# Fitting a minibinder to a bacterial deaminase

An arginine stands on a helix of bacterial 2-iminobutanoate/2-iminopropanoate deaminase, offering both a positive charge and a long, greasy stem. Beside it lies a surface rich in alanine and leucine, which a 92-residue minibinder covers with a four-stranded sheet. Every structure here, and every gain, loss or tie, is a computational estimate rather than a measurement.

Target sequence: MRTFVTQGDGLPVWDSPISHAVVVNDICYLSGQLSIDSAGRHVPGSARQEAARAFDNLFAALAAAGFAREDLTFIDIAFIDLADLPEVNALYIALFAQGRRPARTIYQAAALPYGGRIKVMGVAIRDTAGQATTQA

Starting binder: NSESEEESKVKVLLAKEGLAVFLETRGKRADVLIVDVKGNRLPIYDFKIPAEKAEEVEKFLEESDTEDPNLPKKLVDLAEKLNEEYEAEVNQ

In silico complex, binder last:
Amino acid sequence: MRTFVTQGDGLPVWDSPISHAVVVNDICYLSGQLSIDSAGRHVPGSARQEAARAFDNLFAALAAAGFAREDLTFIDIAFIDLADLPEVNALYIALFAQGRRPARTIYQAAALPYGGRIKVMGVAIRDTAGQATTQA
Amino acid sequence: NSESEEESKVKVLLAKEGLAVFLETRGKRADVLIVDVKGNRLPIYDFKIPAEKAEEVEKFLEESDTEDPNLPKKLVDLAEKLNEEYEAEVNQ
Repeated sequence: MRTFVTQGDGLPVWDSPISHAVVVNDICYLSGQLSIDSAGRHVPGSARQEAARAFDNLFAALAAAGFAREDLTFIDIAFIDLADLPEVNALYIALFAQGRRPARTIYQAAALPYGGRIKVMGVAIRDTAGQATTQA
Repeated sequence: NSESEEESKVKVLLAKEGLAVFLETRGKRADVLIVDVKGNRLPIYDFKIPAEKAEEVEKFLEESDTEDPNLPKKLVDLAEKLNEEYEAEVNQ
């Protein structure tokens, strides 16, 4: 059974023909997020500022889908300028526990929506109660 | 003005689980970005401060216990105070 998340607390209102997230069992597929405020407007800034807002939006979509930030398993980050990677990496260190950081891909894009600097998407996997914690 | 443009440099003052702090200096201004991770939210604070006060922020963090749960608030309070100094200088 698939669940389509099209709205939720803290998510921007979209006119786009997409869901914020699609849940299949315990797997959450997230639409890409940019530095967008709650009114759906692009908030331009440095790469670290745009990345932080994009991740905040991604985490809001996770929460609306019934997942936690710690469930993120794969992260895709599109950059306009890969020279910004070191500052986005510093942010990434803050976002995820050491030893539990998601798999990741990064690349430089020719353009991003709204003229944004950073776009993030991810896949999250949650454990059901009593499965992932099978006691040794 | 290609020859005398002040170069900007982003310095990561702190990057640890739950908190990232960035400093970017250019000319007489420094920008302090504080990202505080709260569950599935990222409170983000961005302050302009006098460039000569950047060292005060760096020293504060060096002398702080990075495991202090109140560190983000204390840092925001410091940066906000320094932002008031910056705004006063700009508005002379």

Substitutions are always in the binder. Each variant is built on and compared with the reference, the best design up to that point.

1. Binder Glu17 rests against target Ala97, Asn40 hydrogen-bonds to the target backbone at Phe67 and Arg69, and Arg41 forms a salt bridge with target Asp56. If we swap in Glu17→Met/Asn40→Tyr/Arg41→Lys, does the predicted hold change? Yes, it weakens sharply. No reliable bound structure emerges, so the cause is unclear, though tyrosine may fit poorly against the target's loop.

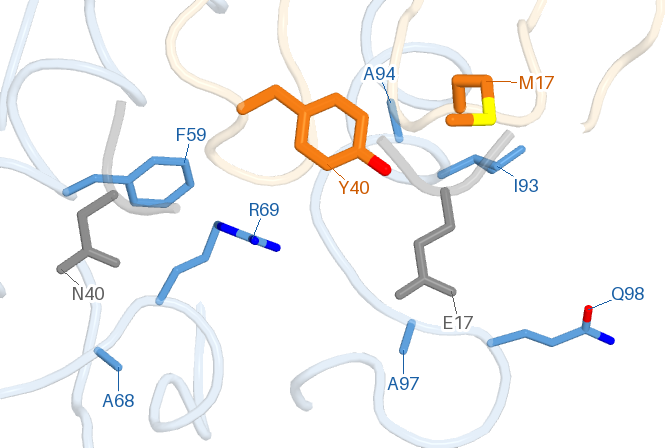
Asn40→Tyr and Glu17→Met overlaid on the reference pose near target Ala68, Arg69 and Ala97, with old side chains gray, new ones orange and target residues blue. In every panel, a dashed line is a polar contact in that particular model; the text follows the consensus of the predictions, so the two can differ.

2. Binder Lys16 and Ala20 graze the target helix around Ala94, while Arg41 pairs with target Asp56. Up, down or flat: where does Lys16→Glu/Ala20→Asp/Arg41→Phe send predicted binding? Far down. The model cannot place the binder with confidence. Aspartate at position 20 would face a nonpolar patch, plausibly giving up water with no partner to compensate.

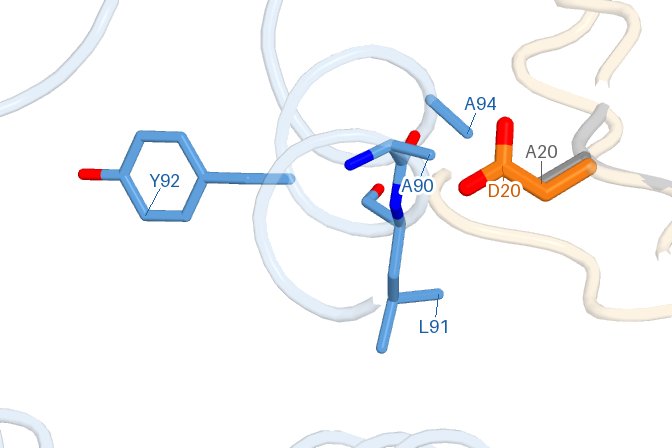
Ala20→Asp overlaid on the reference pose beside target Ala90, Leu91 and Ala94.

3. Binder Ala15 touches target Ala90 and Ile93, Leu33 meets target Arg48 and Gln49, and Val35 meets target Leu91. Is Ala15→Ile/Leu33→Val/Val35→Ile positive, negative or null for predicted affinity? Strongly negative, most likely. The binding mode becomes uncertain. These are mild changes chemically, which suggests that shape matters along with greasiness.

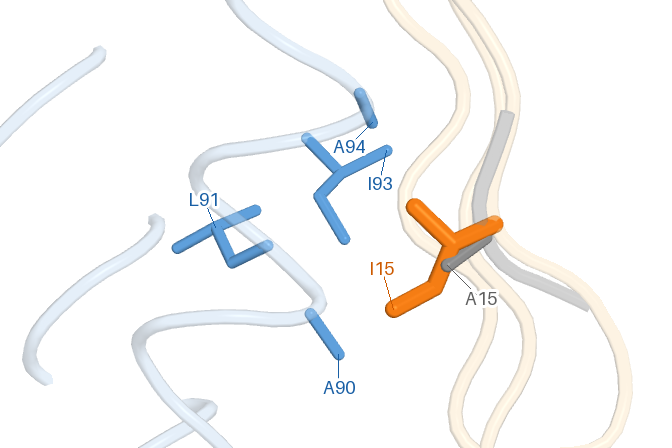
Ala15→Ile overlaid on the reference pose next to target Ala90 and Ile93.

4. Binder Val10 and Glu24 flank target Arg48, the glutamate forming a salt bridge, and Val37 touches target Arg69 and Ala94. Is the binder expected to be worse after Val10→Ala/Glu24→Ser/Val37→Glu? Yes, much worse. Glu37 gains a salt bridge to Arg69, but Ala10 only brushes Arg48, Ser24 offers it just a hydrogen bond, and binder Asn40 releases the Arg69 backbone. The new charge pair apparently cannot cover those losses.

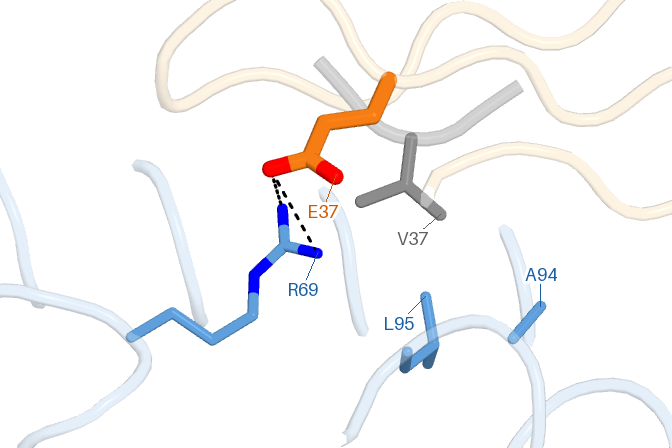
Val37→Glu with target Arg69, Ala94 and Leu95.

5. Binder Val12 sits against target Ala90, Lys16 skims target Ile93 and Ala94, and Asp46 hydrogen-bonds to target Gln49. Should Val12→Ala/Lys16→Glu/Asp46→Glu bind worse than the reference? Yes, far worse by prediction. Glu46 reaches target Arg53 and the binder shifts, gaining backbone bonds to target Arg69 while positions 12, 15, 16 and 17 lose touch. Letting go of that edge probably outweighs the gains.

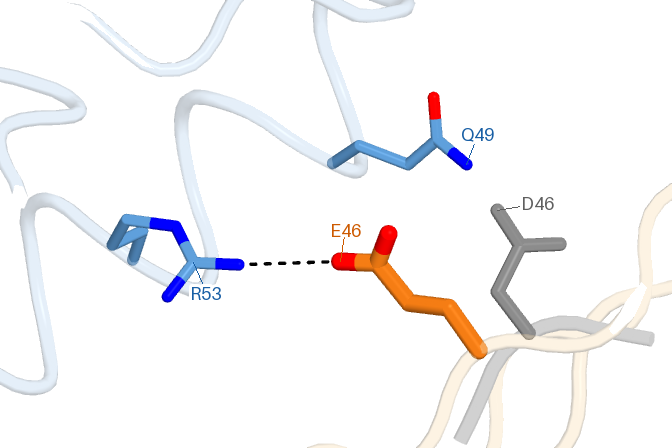
Asp46→Glu with target Gln49 and Arg53.

6. Binder Glu17 leans on target Ala97, Gly18 bonds backbone to backbone with target Ala94, and Arg41 pairs with target Asp56. Does Glu17→Ala/Gly18→Ile/Arg41→Tyr alter the modelled grip? Yes, much of it goes. No trustworthy complex results. Glycine allows backbone angles that isoleucine resists, so the turn may be distorted.

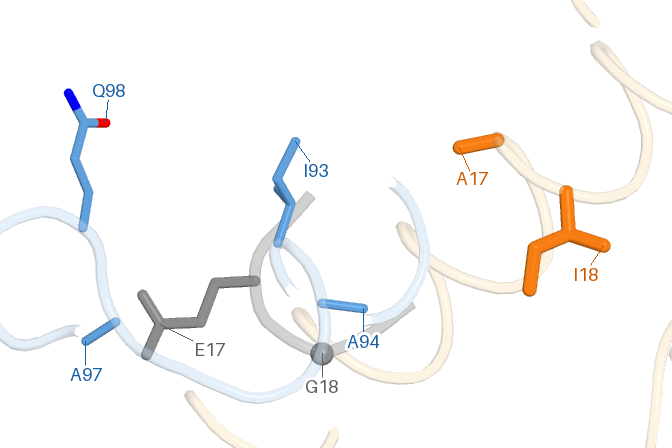
Glu17→Ala and Gly18→Ile overlaid on the reference pose near target Ala94 and Ala97.

7. Binder Leu33 lies against target Arg48 and Gln49, Arg41 engages target Asp56, and Asp46 bonds to Gln49. Does predicted binding go up, down or stay flat with Leu33→Lys/Arg41→Met/Asp46→Glu? Down, a long way. The docking is unresolved, but a lysine beside Arg48 would bring like charges together, and methionine cannot form a salt bridge.

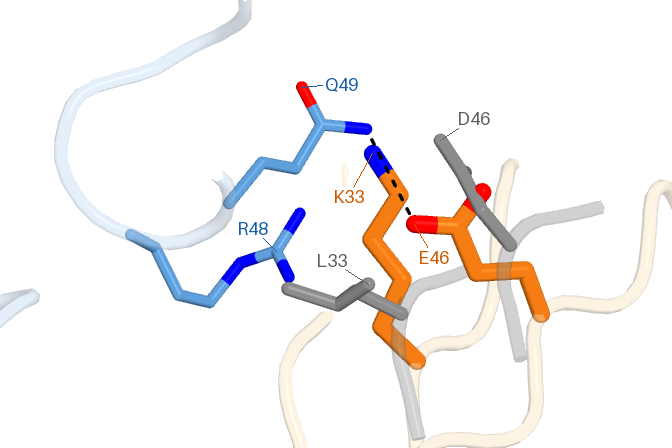
Leu33→Lys and Asp46→Glu with target Arg48 and Gln49.

8. Binder Val37 touches target Arg69 and Ala94, Arg41 pairs with target Asp56, and Leu42 nestles among target Ala52, Phe55, Asp56, Phe59 and Leu95. How does Val37→Ala/Arg41→Lys/Leu42→Ile rate for computed affinity? Null, most likely, so the reference stays. Ile42 keeps most of leucine's contacts, and Ala37 bonds through its backbone to Arg69, although binder Asn40 loses its bond there. Lys41 hardly reaches Asp56, so that salt bridge seems dispensable in this setting.

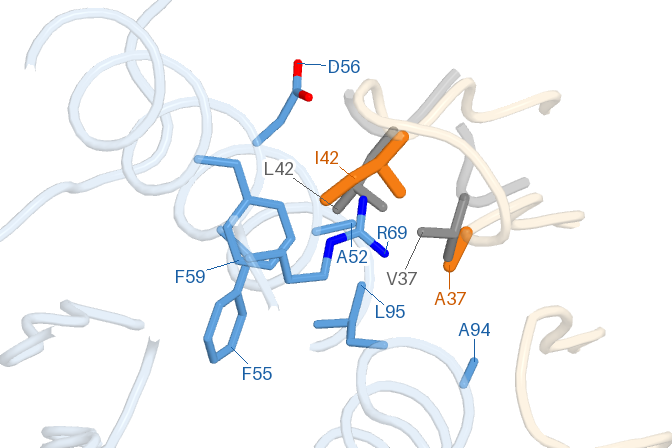
Leu42→Ile and Val37→Ala among target Phe55, Phe59, Arg69 and Leu95.

9. Binder Glu17 meets target Ala97, Val35 covers target Leu91, and Leu42 fills the hollow by target Phe59 and Leu95. Does Glu17→Asp/Val35→Thr/Leu42→Lys make a worse binder in the model? Yes, by a wide margin. It finds no convincing placement. A hydroxyl and a charge now face hydrophobic surfaces, where both are probably costly to bury.

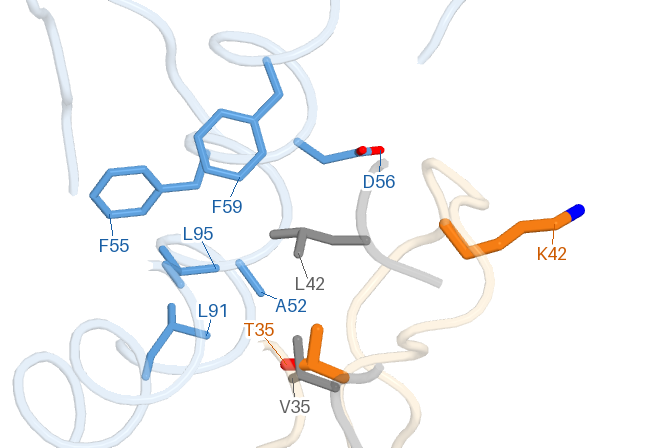
Leu42→Lys and Val35→Thr overlaid on the reference pose by target Phe59, Leu91 and Leu95.

10. Binder Leu33 touches target Arg48 and Gln49, Val37 touches target Arg69 and Ala94, and Asn40 bonds to the target's loop backbone. Should we expect weaker binding from Leu33→Phe/Val37→Gln/Asn40→Pro? No, about the same is predicted, and the reference stands. Pro40 gives up the hydrogen bonds, but Phe33 extends to target Ala52, Gln37 reaches target Leu95, and binder Arg41 settles against target Phe59 and Ala60. Added packing may offset the loss.

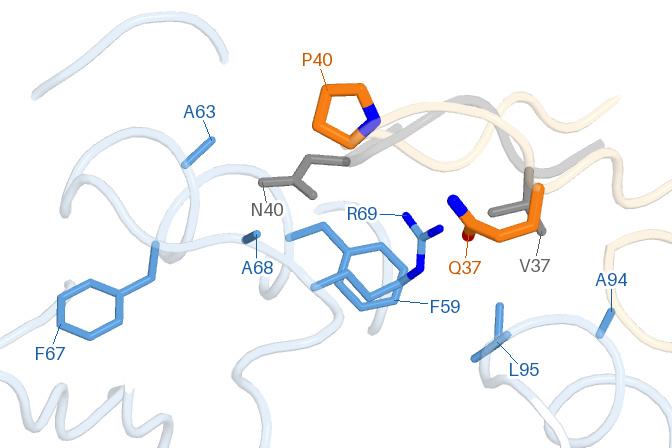
Asn40→Pro and Val37→Gln near target Phe59, Arg69 and Leu95.

11. Binder Lys16 grazes target Ile93 and Ala94, Phe22 spans target Arg48, Glu87, Ala90 and Leu91, and Val35 also meets Leu91. With Lys16→Phe/Phe22→Asp/Val35→Phe, is the predicted hold any different? Yes, it is far weaker. No dependable arrangement appears. Aspartate would replace a broad ring with a negative charge near Glu87, and Phe35 may be too bulky.

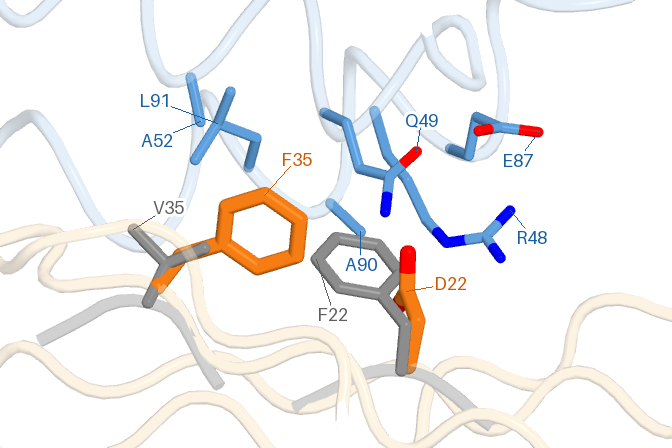
Phe22→Asp and Val35→Phe overlaid on the reference pose by target Arg48, Glu87 and Leu91.

12. Binder Leu19 skims target Ala94, Val37 touches Ala94 and target Arg69, and Gly39 bonds to Arg69 through its backbone. Up, down or flat for modelled binding with Leu19→Glu/Val37→Leu/Gly39→Phe? Steeply down. The complex is too uncertain to read. Position 37 has accepted other side chains, so suspicion falls more on the lost glycine or the new charge.

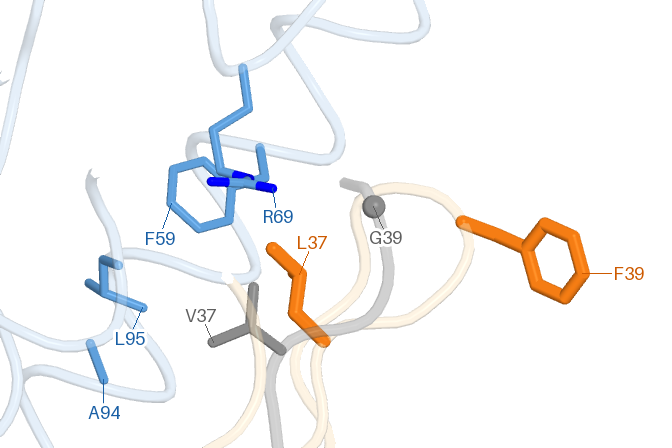
Val37→Leu and Gly39→Phe near target Phe59, Arg69 and Leu95.

13. Binder Asp31, on the third strand, has no lasting contact with the target, nor do the helix residues Lys73 and Glu89. Is Asp31→Glu/Lys73→Glu/Glu89→Leu positive, negative or null for predicted affinity? Positive, most likely, and it becomes the reference. Glu31 forms a salt bridge with target Arg48 and a hydrogen bond with target Gln49, while binder Val10 adds contact with target Glu87. Glutamate's extra reach is the likeliest explanation, though the helix substitutions, still out of contact, could act indirectly.

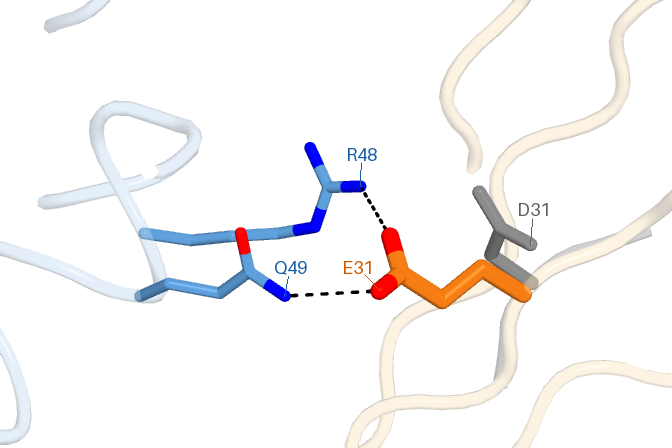
Asp31→Glu with target Arg48 and Gln49.

14. Binder Ala15 faces target Ala90 and Ile93, Glu17 meets target Ala97, and Leu42 lies against target Ala52, Asp56 and Leu95. Is Ala15→Trp/Glu17→Tyr/Leu42→Lys a worse binder than the new reference? Yes, much worse in the prediction. Its position on the target is uncertain. Tryptophan may overfill alanine's space, and lysine again puts charge in a greasy hollow.

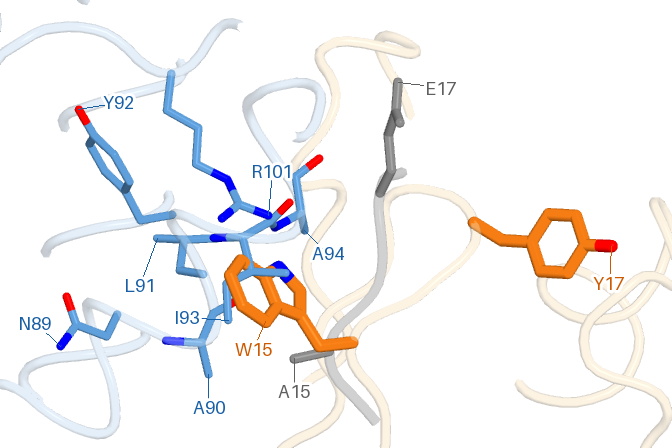
Ala15→Trp and Glu17→Tyr overlaid on the reference pose along target Ala90, Ile93 and Ala94.

15. Binder Val10 touches target Arg48 and Glu87, Glu24 pairs with Arg48, and Leu42 sits by target Ala52 and Leu95. Should Val10→Arg/Glu24→Asp/Leu42→Phe bind less well than the reference? Yes, it is predicted to be worse. Phe42 reaches target Phe55 and Phe59, Asp24 keeps the salt bridge, and Arg10 pairs with target Asp84 and Glu87. However, Arg10 also crowds Arg48 with like charge, and binder Glu31 loses its bridge there, which may explain the decline.

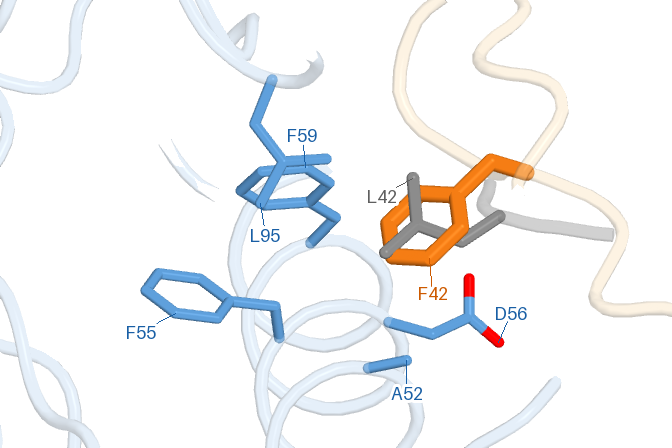
Leu42→Phe among target Ala52, Phe55, Phe59 and Leu95.

16. Binder Arg41 pairs with target Asp56, Leu42 contacts target Ala52, Asp56 and Leu95, and Ile44 covers Ala52. Does swapping in Arg41→Lys/Leu42→Thr/Ile44→Gln change the computed hold? Yes, it loosens greatly. Lys41 loses contact, Thr42 bonds to Asp56 and touches Leu95 but leaves Ala52, and Gln44 stays put. Binder Glu31 also releases target Gln49. Since Lys41 was tolerated alongside Ile42, the more polar residues at 42 and 44 are likelier causes.

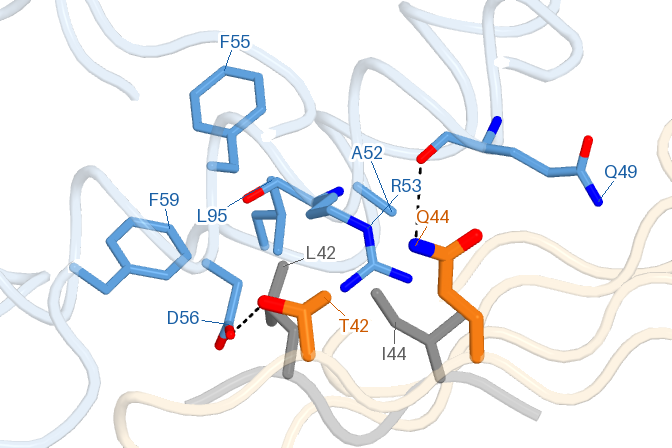
Leu42→Thr and Ile44→Gln near target Ala52, Asp56 and Leu95.

17. Binder Leu19 brushes target Ala94, Phe22 stretches from target Arg48 to Leu91, and Asp46 bonds to target Gln49. Which way does Leu19→Trp/Phe22→Val/Asp46→Tyr move predicted binding? Down, heavily. The model settles on no clear complex. Valine is nonpolar but may be too short to cover what the ring did.

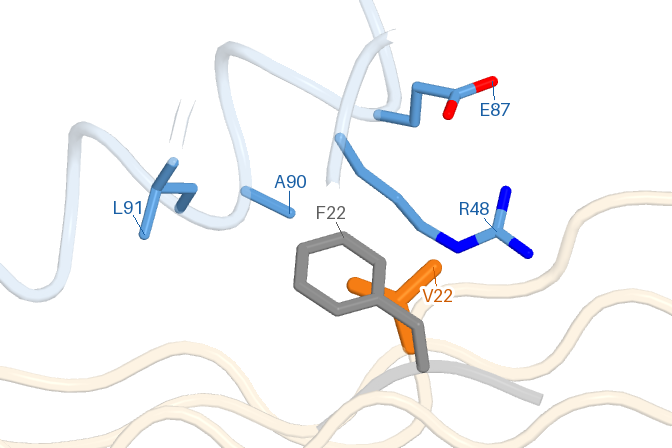
Phe22→Val with target Arg48, Glu87, Ala90 and Leu91.

18. Binder Lys16 and Leu19 lightly touch the target near Ala94, and Leu42 rests against target Ala52 and Leu95. Positive, negative or null: what does Lys16→Ala/Leu19→Asp/Leu42→Phe do to expected affinity? Very negative, most likely. No credible bound structure remains. Phe42 was compatible with docking earlier, so Asp19 or Ala16 may disturb the binder's hairpin, though their slight contacts explain little.

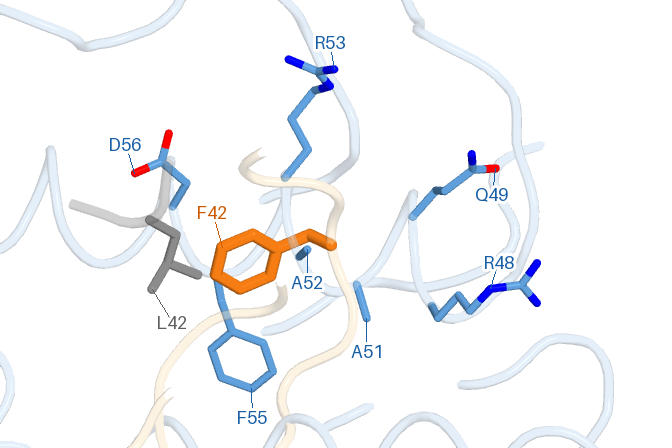
Leu42→Phe overlaid on the reference pose near target Ala52, Phe55 and Asp56.

19. Binder Ala20 only just reaches target Ala90, Leu91 and Ala94, while Pro43 and Glu80 make no persistent contact. Should Ala20→Val/Pro43→Lys/Glu80→Lys bind worse than the reference? No, it is predicted to bind better, and it becomes the reference. Val20 fits against that patch and neither lysine engages the target. Binder Arg41 gains target Ala60, while binder Ala15, Phe22 and Val37 shed some packing. Valine plausibly fills a nonpolar gap, though its effect is not isolated.

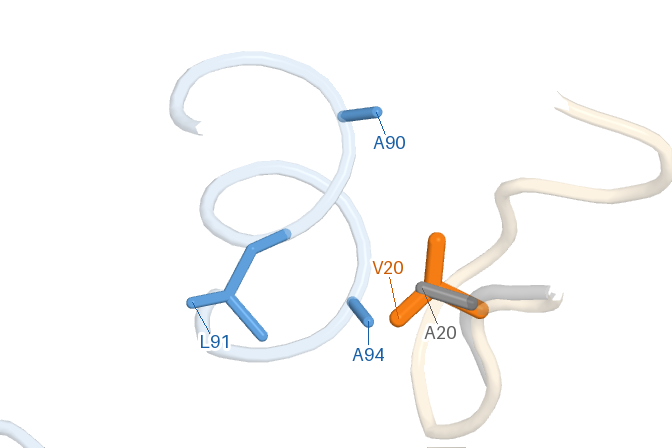
Ala20→Val against target Ala90, Leu91 and Ala94.

The best design carries Asp31→Glu/Lys73→Glu/Glu89→Leu and Ala20→Val/Pro43→Lys/Glu80→Lys. It is predicted to bind far better than the start, with a confidently modelled interface.

Final binder: NSESEEESKVKVLLAKEGLVVFLETRGKRAEVLIVDVKGNRLKIYDFKIPAEKAEEVEKFLEESDTEDPNLPEKLVDLAKKLNEEYEALVNQ

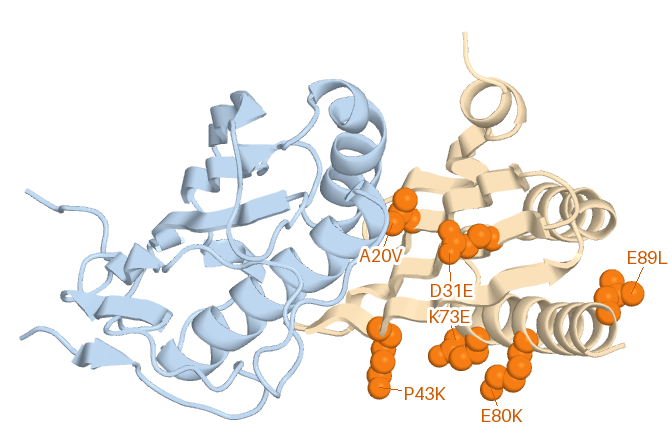
The whole final complex, with the target pale blue, the binder pale orange and side chains that differ from the start as orange spheres.

What does this target want? Because substitutions came in groups, each preference is an inference. Around target Arg48 and Gln49, the predictions favor glutamates at binder positions 24 and 31 and aspartate at 46, with Val10, Phe22 and leucine or phenylalanine at 33 providing nonpolar cover. They disfavor extra positive charge nearby.

Along the target helix from Ala90 to Ala94, they favor compact hydrophobic side chains: binder Val12, Ala15, Val20 and Val35. The hollow by target Phe59 and Leu95 suits leucine or isoleucine at binder position 42, with Ile44 alongside. Binder Gly18 and Gly39 supply backbone hydrogen bonds and look worth keeping, while positions 37, 40 and 41 allow some variation. The predictions argue against burying polar groups at 20, 35 or 42, shrinking Phe22, enlarging Ala15, or giving up established packing for a new salt bridge.